# Editing a nanobody against a probable Fe(2+)-trafficking protein

The target is a probable Fe(2+)-trafficking protein.

Target sequence: MKKIYCMKLQKQLEGFDESPFPGPIGQKILKHISKKAWQMWLDRQVMLINEYQLNTFDPKAQTFLKEQMETFLFSKDQEPPPPPGYTETKKNK

Starting nanobody, numbered sequentially along the chain: QVQLVESGGGLVQSGDSLRLSCTASGRISSYDALGWYRQAPGKRRELVADIILGVFKYYADSVKGRFTISRDNTKDTVYLQMNSLKPEDTAVYYCNARNSLLSLRYWGKGTQVTVSS

This is the structural model for those sequences.
């Protein structure tokens, strides 16, 4: 189990032993993206396909998804933590 | 685990077309990458074409515009359509299925493609 510094999640996490994607982008993923971040992209890809009703055989949809993948994995923009005012609703027992 | 069986190879002449098939003993939708590799005599195995995450297609530069990868999930089969074949395409072609999150990789036994001038 190889740990790498995951650029997306900004901590040491399990990475890949072989690139999950070919070419130069695949080498970036191998070096900088954890399996956890990759799973988050897989989940996001499903959401995007459903939200935009994408035909995954359409080259325009494929290009869109590739751009979304690259932005999601390598952009500085991270999904923020829950709002500071969010509180747990559990009763004390 | 999954068994992959390639077919459709053979001897053809330069300029001809061939279609390779790879039939899986299990659900190909269970894998996040499906692809074709080839190995010519005295050379290392090289990636020819991939389908990644069911969406992204990749082709080696040497085959772009001539080869097309596709799949049929209902038949658990991956295809490689090879057009405008050249002698340098001569190789054993291997089907490959991967699940990268589980570090699982499966190879077929290969099918020979020979392109004469």
């Amino acid at each position: 189990m190889k740990k790498i510094y995951c650029m997306k999640l900004q901590k040491q996490l399990e990475g890949f032993d072989e690139s999950p994607f070919p070419g130069p982008i695949g080498q970036k993923i191998l070096k900088h993206i954890s399996k956890k971040a990759w799973q988050m992209w897989l989940d996001r890809q499903v959401m995007l396909i459903n939200e935009y009703q994408l035909n995954t055989f359409d080259p325009k949809a494929q290009t869109f998804l590739k751009e979304q993948m690259e932005t999601f994995l390598f952009s500085k923009d991270q999904e923020p933590p829950p709002p500071p005012g969010y509180t747990e609703t559990k009763k004390n027992k | 685990q999954v068994q992959l069986v390639e077919s459709g190879g053979g001897l053809v002449q330069s300029g001809d077309s061939l279609r390779l098939s790879c039939t899986a003993s299990g659900r190909i939708s269970s894998y996040d990458a499906l692809g074709w590799y080839r190995q010519a005599p005295g050379k290392r195995r090289e990636l020819v074409a991939d389908i990644i995450l069911g969406v992204f297609k990749y082709y080696a530069d040497s085959v772009k515009g001539r080869f097309t990868i596709s799949r049929d999930n209902t038949k658990d089969t991956v295809y490689l359509q090879m057009n405008s074949l050249k002698p340098e395409d001569t190789a054993v072609y291997y089907c490959n299925a991967r699940n990268s999150l589980l570090s699982l990789r499966y190879w077929g036994k290969g099918t020979q493609v020979t392109v004469s001038s």

All structures and binding changes described here are computed predictions, not measurements.

## 1. Variant F56W/L101W

The predicted outcome of F56W/L101W is a large loss of binding. In the starting binder, Phe56 of CDR2 lies against target Phe21, Leu65, Lys66 and Met69, while Leu101 of CDR3 meets target Phe16, Lys35 and Trp38. The variant has no reliable placement, perhaps because the bulkier tryptophans crowd one or both sites. The starting design remains the running best.

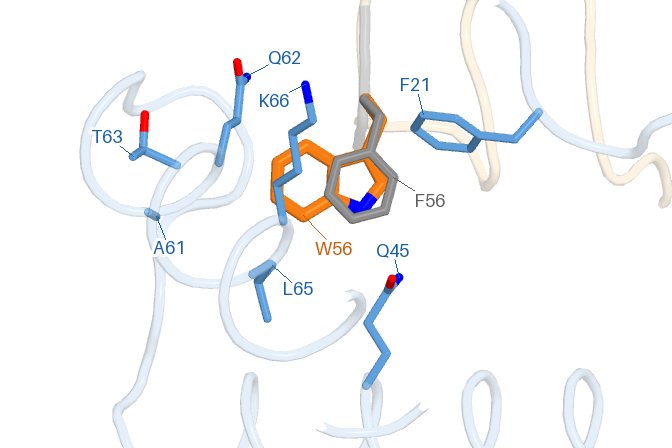
F56W, overlaid on the earlier pose near target Phe21, Leu65 and Lys66, with the old side chain gray, the new one orange and target residues blue. Only one of the repeated predictions is pictured each time, with dashes for its possible hydrogen bonds; the description keeps to bonds found in a majority of the models.

## 2. Variant A33R/S100P

A33R/S100P is expected to leave the nanobody binding far more tightly. In CDR1, Ala33 makes no lasting contact, whereas Arg33 hydrogen-bonds to the backbone of target Ser19 and rests against target Pro20. In CDR3, Pro100 keeps serine's contacts with target Phe16 and Pro20 and may stiffen the loop. Binder Arg98 also gains a salt bridge to target Glu18. Either edit could be responsible, and both are carried forward.

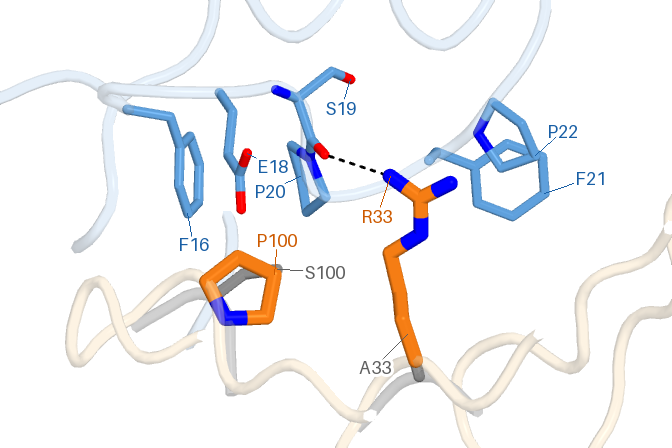
A33R and S100P beside target Phe16, Glu18, Ser19 and Pro20.

## 3. Variant F56D/R105D

Variant F56D/R105D shows a steep drop in predicted affinity and cannot be positioned with confidence. Binder Asp56 brings a charge to the nonpolar patch around target Phe21 and Leu65. In CDR3, Asp105 replaces an arginine paired with target Glu18, plausibly turning attraction into repulsion. Neither edit is kept.

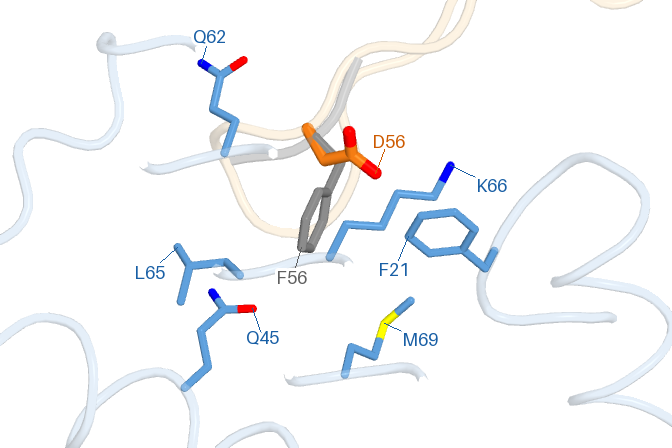
F56D, overlaid on the earlier pose, near target Phe21, Leu65 and Met69.

## 4. Variant V55I/L101G

Once V55I/L101G is introduced, modelled binding is about the same as for the running best. In CDR2, Ile55 keeps valine's contacts with target Thr56 and Leu65 but not Gln62. Binder Gly101 only grazes target Phe16 and Lys35, and binder Leu53 loses its hold on target Gln45. The contacts do not explain why these losses cost so little. The running best is unchanged.

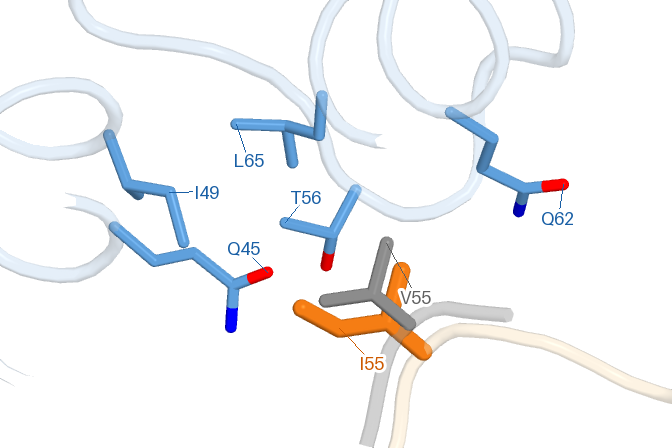
V55I among target Thr56, Gln62 and Leu65.

## 5. Variant S103D/R105S

The computed outcome of S103D/R105S is a gain in binding. In CDR3, Ser103 hydrogen-bonds to target Asp17 and Lys35. Asp103 instead forms a salt bridge with that lysine, although it sits near the like charges of target Glu14 and Asp17. Binder Ser105 gives up arginine's bridge to target Glu18, while binder Arg33 gains contact with target Phe21. The new interactions may outweigh the costs, and both edits join the running best.

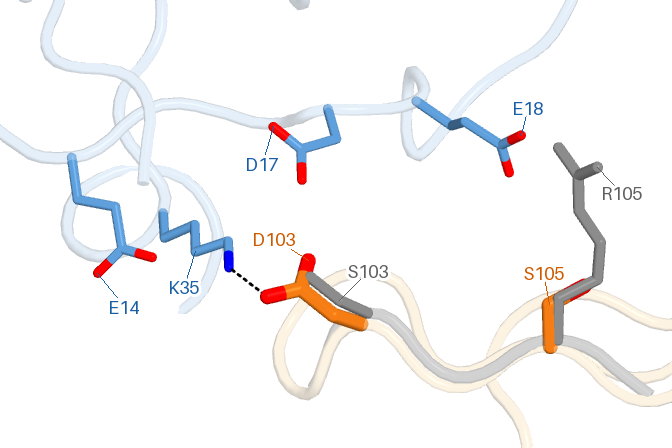
S103D and R105S with target Glu14, Asp17, Glu18 and Lys35.

## 6. Variant F56L/P100Y

F56L/P100Y is predicted to leave the nanobody binding far less tightly, and no dependable complex emerges. Binder Leu56 lacks the aromatic ring that lay against target Phe21, and binder Tyr100 puts a large ring where compact proline met target Phe16 and Pro20. Either could spoil the fit, and both are dropped.

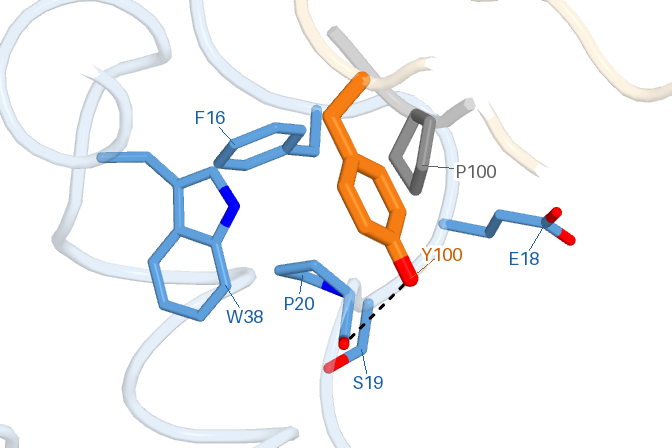
P100Y near target Phe16, Pro20 and Trp38.

## 7. Variant S30D/P100H

For S30D/P100H, predicted affinity falls sharply. Position 30 in CDR1 makes no persistent contact before or after. Binder His100 still meets target Phe16 and Pro20 and adds hydrogen bonds to target Glu18 and the Ser19 backbone, but binder Arg33 loses target Phe21. Proline's shape may matter more than the added bonds, though the other edit could contribute. The running best stands.

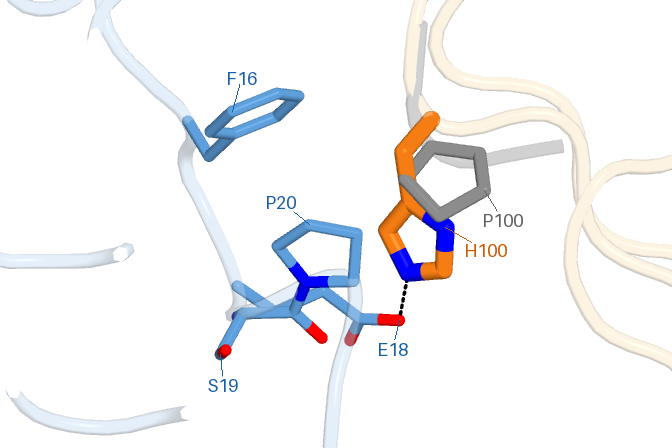
P100H beside target Phe16, Glu18, Ser19 and Pro20.

## 8. Variant V55K/P100V

With V55K/P100V in place, the nanobody becomes a much weaker predicted binder, without a trustworthy placement. Binder Lys55 brings length and charge where valine fitted against target Thr56, Gln62 and Leu65. Binder Val100 stays nonpolar but lacks proline's backbone constraint. Either change might be harmful, and neither is retained.

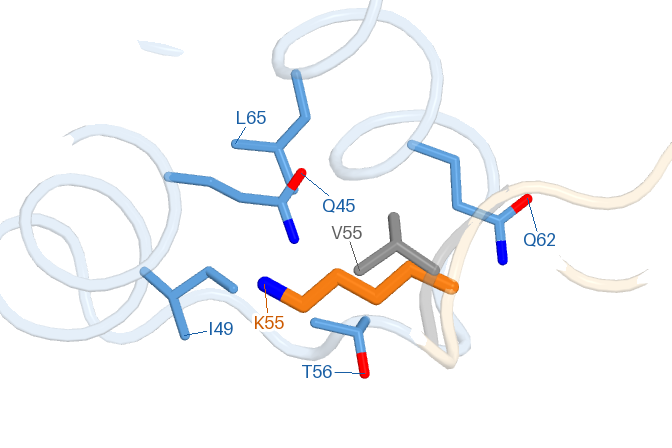
V55K, overlaid on the earlier pose, near target Thr56, Gln62 and Leu65.

## 9. Variant N99K/P100S

The modelled outcome of N99K/P100S is a large loss of binding, with no well-defined complex. Binder Asn99 has no stable target contact, so lysine there might disturb CDR3 itself. Binder Ser100 reached target Phe16 and Pro20 in the starting design, but restoring it may loosen the loop. Both edits are discarded.

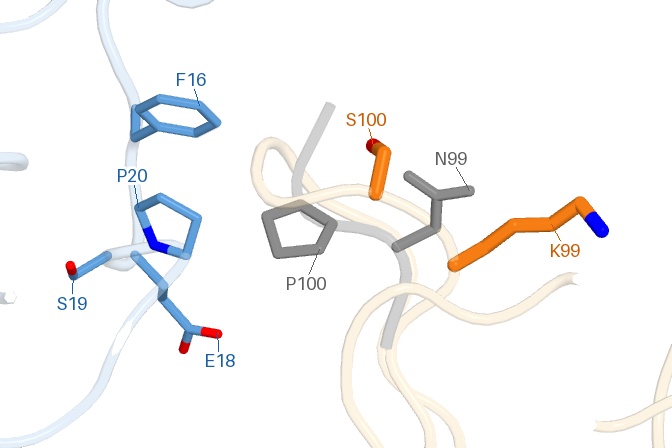
N99K and P100S, overlaid on the earlier pose, near target Phe16, Glu18 and Pro20.

## 10. Variant Y58N/P100H

Y58N/P100H is expected to leave binding much weaker. In CDR2, Tyr58 rests on target Pro22, which the smaller Asn58 only brushes. Binder His100 keeps target Phe16 and Pro20, but binder Arg33 loses target Ser19, Pro20 and Phe21, suggesting a poorer fit along this whole target loop. The variant is set aside.

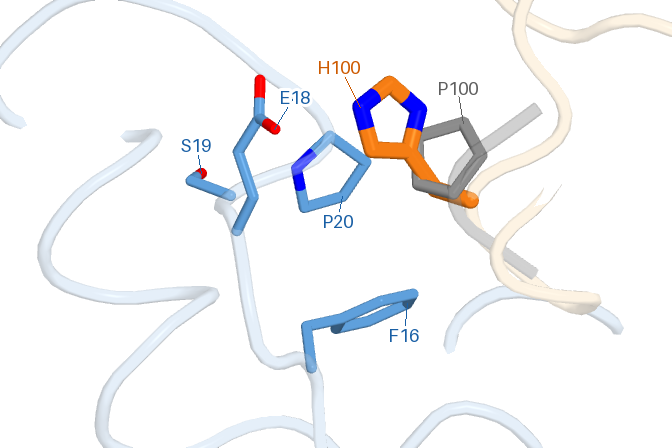
P100H with target Phe16, Ser19 and Pro20.

## 11. Variant D50I/Y58V

Variant D50I/Y58V gives a large loss of predicted affinity and no reliable binding geometry. Both CDR2 positions face target Pro22, which Asp50 skims and Tyr58 lies against. Aromatic rings stack well on proline, so valine may be a poor substitute, although isoleucine could also disturb the site. Neither edit goes forward.

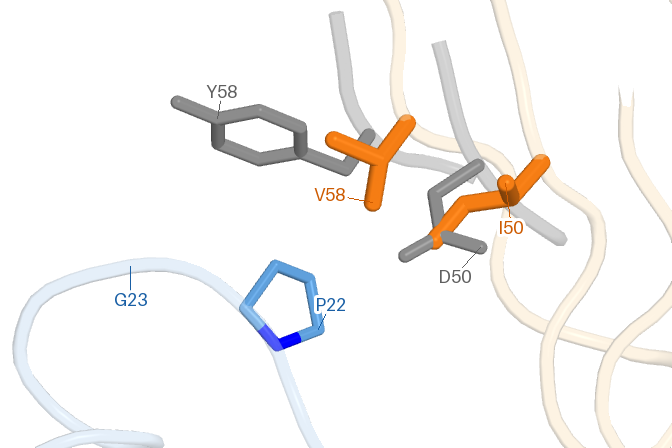
D50I and Y58V near target Pro22 and Gly23.

## 12. Variant P100M/L101M

Once P100M/L101M is introduced, computed binding becomes far weaker. Binder Met100 keeps proline's partners and adds target Glu18, but binder Met101 loses target Trp38 and binder Arg33 loses target Phe21. Flexible methionines may define the CDR3 surface less well despite being hydrophobic. The running best is retained.

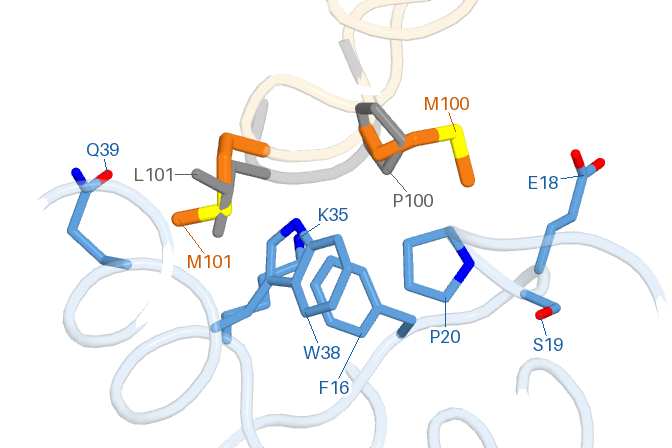
P100M and L101M among target Phe16, Pro20, Lys35 and Trp38.

## 13. Variant I52Y/V55T

The predicted outcome of I52Y/V55T is a severe loss of binding. In CDR2, Tyr52 keeps isoleucine's contacts with target Phe21 and Pro22 and reaches target Trp38, while binder Leu53 loses target Trp38 and Leu42, possibly displaced by the ring. The binder's more polar Thr55 makes a backbone hydrogen bond to target Gln62 but leaves target Leu65. Both edits are dropped.

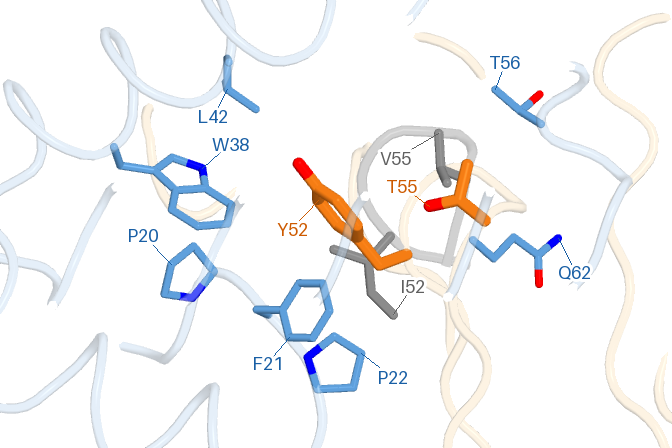
I52Y and V55T with target Phe21, Trp38, Leu42, Thr56 and Gln62.

## 14. Variant Y58D/D103N

Y58D/D103N is predicted to leave the nanobody binding less tightly. Binder Asp58 still contacts target Pro22, though without an aromatic face. Binder Asn103 escapes the nearby like charges but trades the salt bridge with target Lys35 for a hydrogen bond. Losing either the ring or the charge pair could explain the decline, and neither edit is kept.

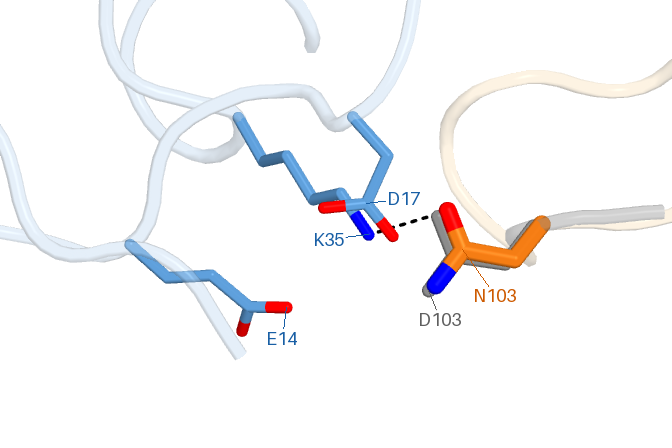
D103N beside target Glu14, Asp17 and Lys35.

## 15. Variant F56W/Y58R

For F56W/Y58R, predicted affinity is far lower. Binder Trp56 keeps phenylalanine's partners and adds a hydrogen bond to the backbone of target Gln62, and binder Arg58 still meets target Pro22. However, binder Arg33 loses target Ser19, Pro20 and Phe21, so accommodating the new side chains may cost contacts elsewhere. The running best stays.

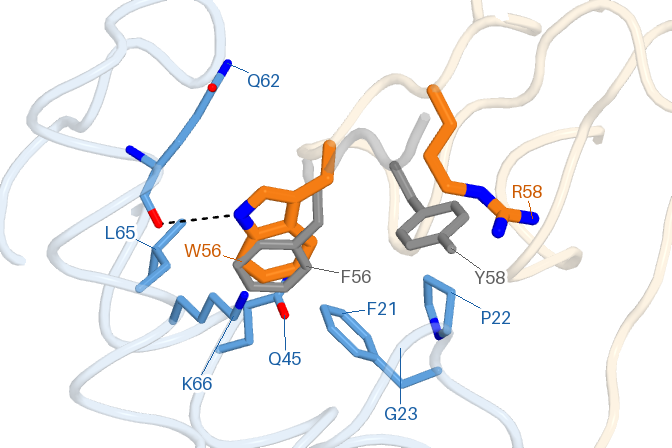
F56W and Y58R near target Phe21, Pro22, Gln62 and Leu65.

## 16. Variant R33F/F56M

With R33F/F56M introduced, the nanobody is expected to be a far weaker binder, and its placement becomes uncertain. The side chain of binder Phe33 cannot hydrogen-bond to target Ser19, and binder Met56 offers no ring to target Phe21 and Leu65. Both changes may contribute, and neither is adopted.

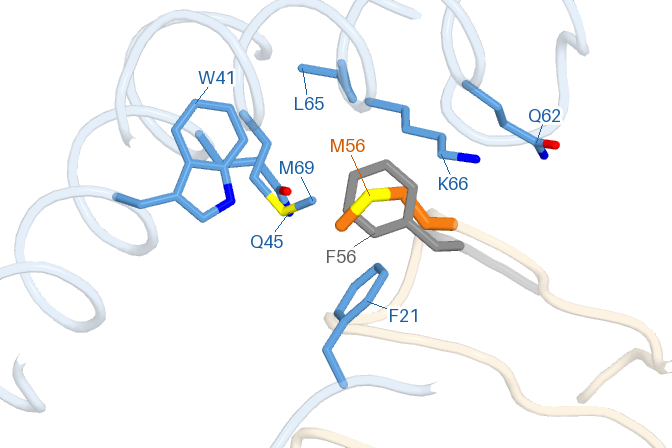
F56M among target Phe21, Leu65, Lys66 and Met69.

## The best design and what the target wants

The best design carries A33R/S100P/S103D/R105S, from variants 2 and 5. It is predicted to bind far better than the start, with moderate confidence in the modelled interface.

Final sequence: QVQLVESGGGLVQSGDSLRLSCTASGRISSYDRLGWYRQAPGKRRELVADIILGVFKYYADSVKGRFTISRDNTKDTVYLQMNSLKPEDTAVYYCNARNPLLDLSYWGKGTQVTVSS

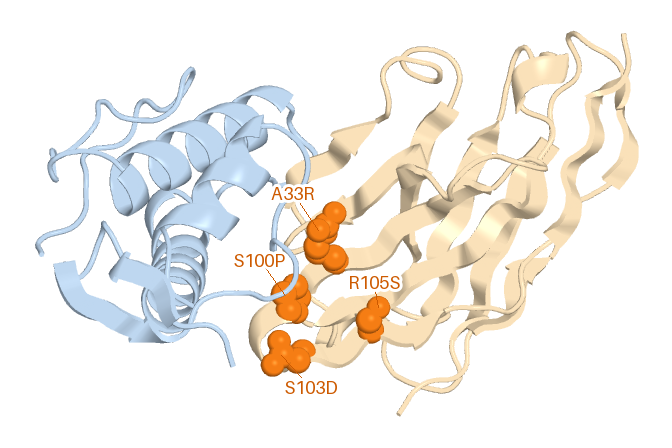
The final complex, with the target pale blue, the binder pale orange and side chains that differ from the start as orange spheres.

Along the target loop from Phe16 to Pro22, the predictions favor a binder with Arg33 for backbone hydrogen bonding, compact Pro100, nonpolar Ile52 and aromatic Tyr58. Against the target helices, they favor hydrophobic side chains of the original size: binder Leu53 at target Trp38 and Leu42, and binder Val55 and Phe56 around target Leu65. Complementary charges complete the interface, pairing binder Arg98 with target Glu18 and binder Asp103 with target Lys35. Binder Leu101 appears less essential, since glycine is tolerated alongside V55I.

The predictions disfavor charge at binder positions 55 and 56, added bulk at 52 and 56, and replacement of Pro100 or Tyr58. Because the edits come in pairs, each of these preferences is an inference. A new hydrogen bond does not ensure better predicted binding, particularly when binder Arg33 loses contact with the target loop.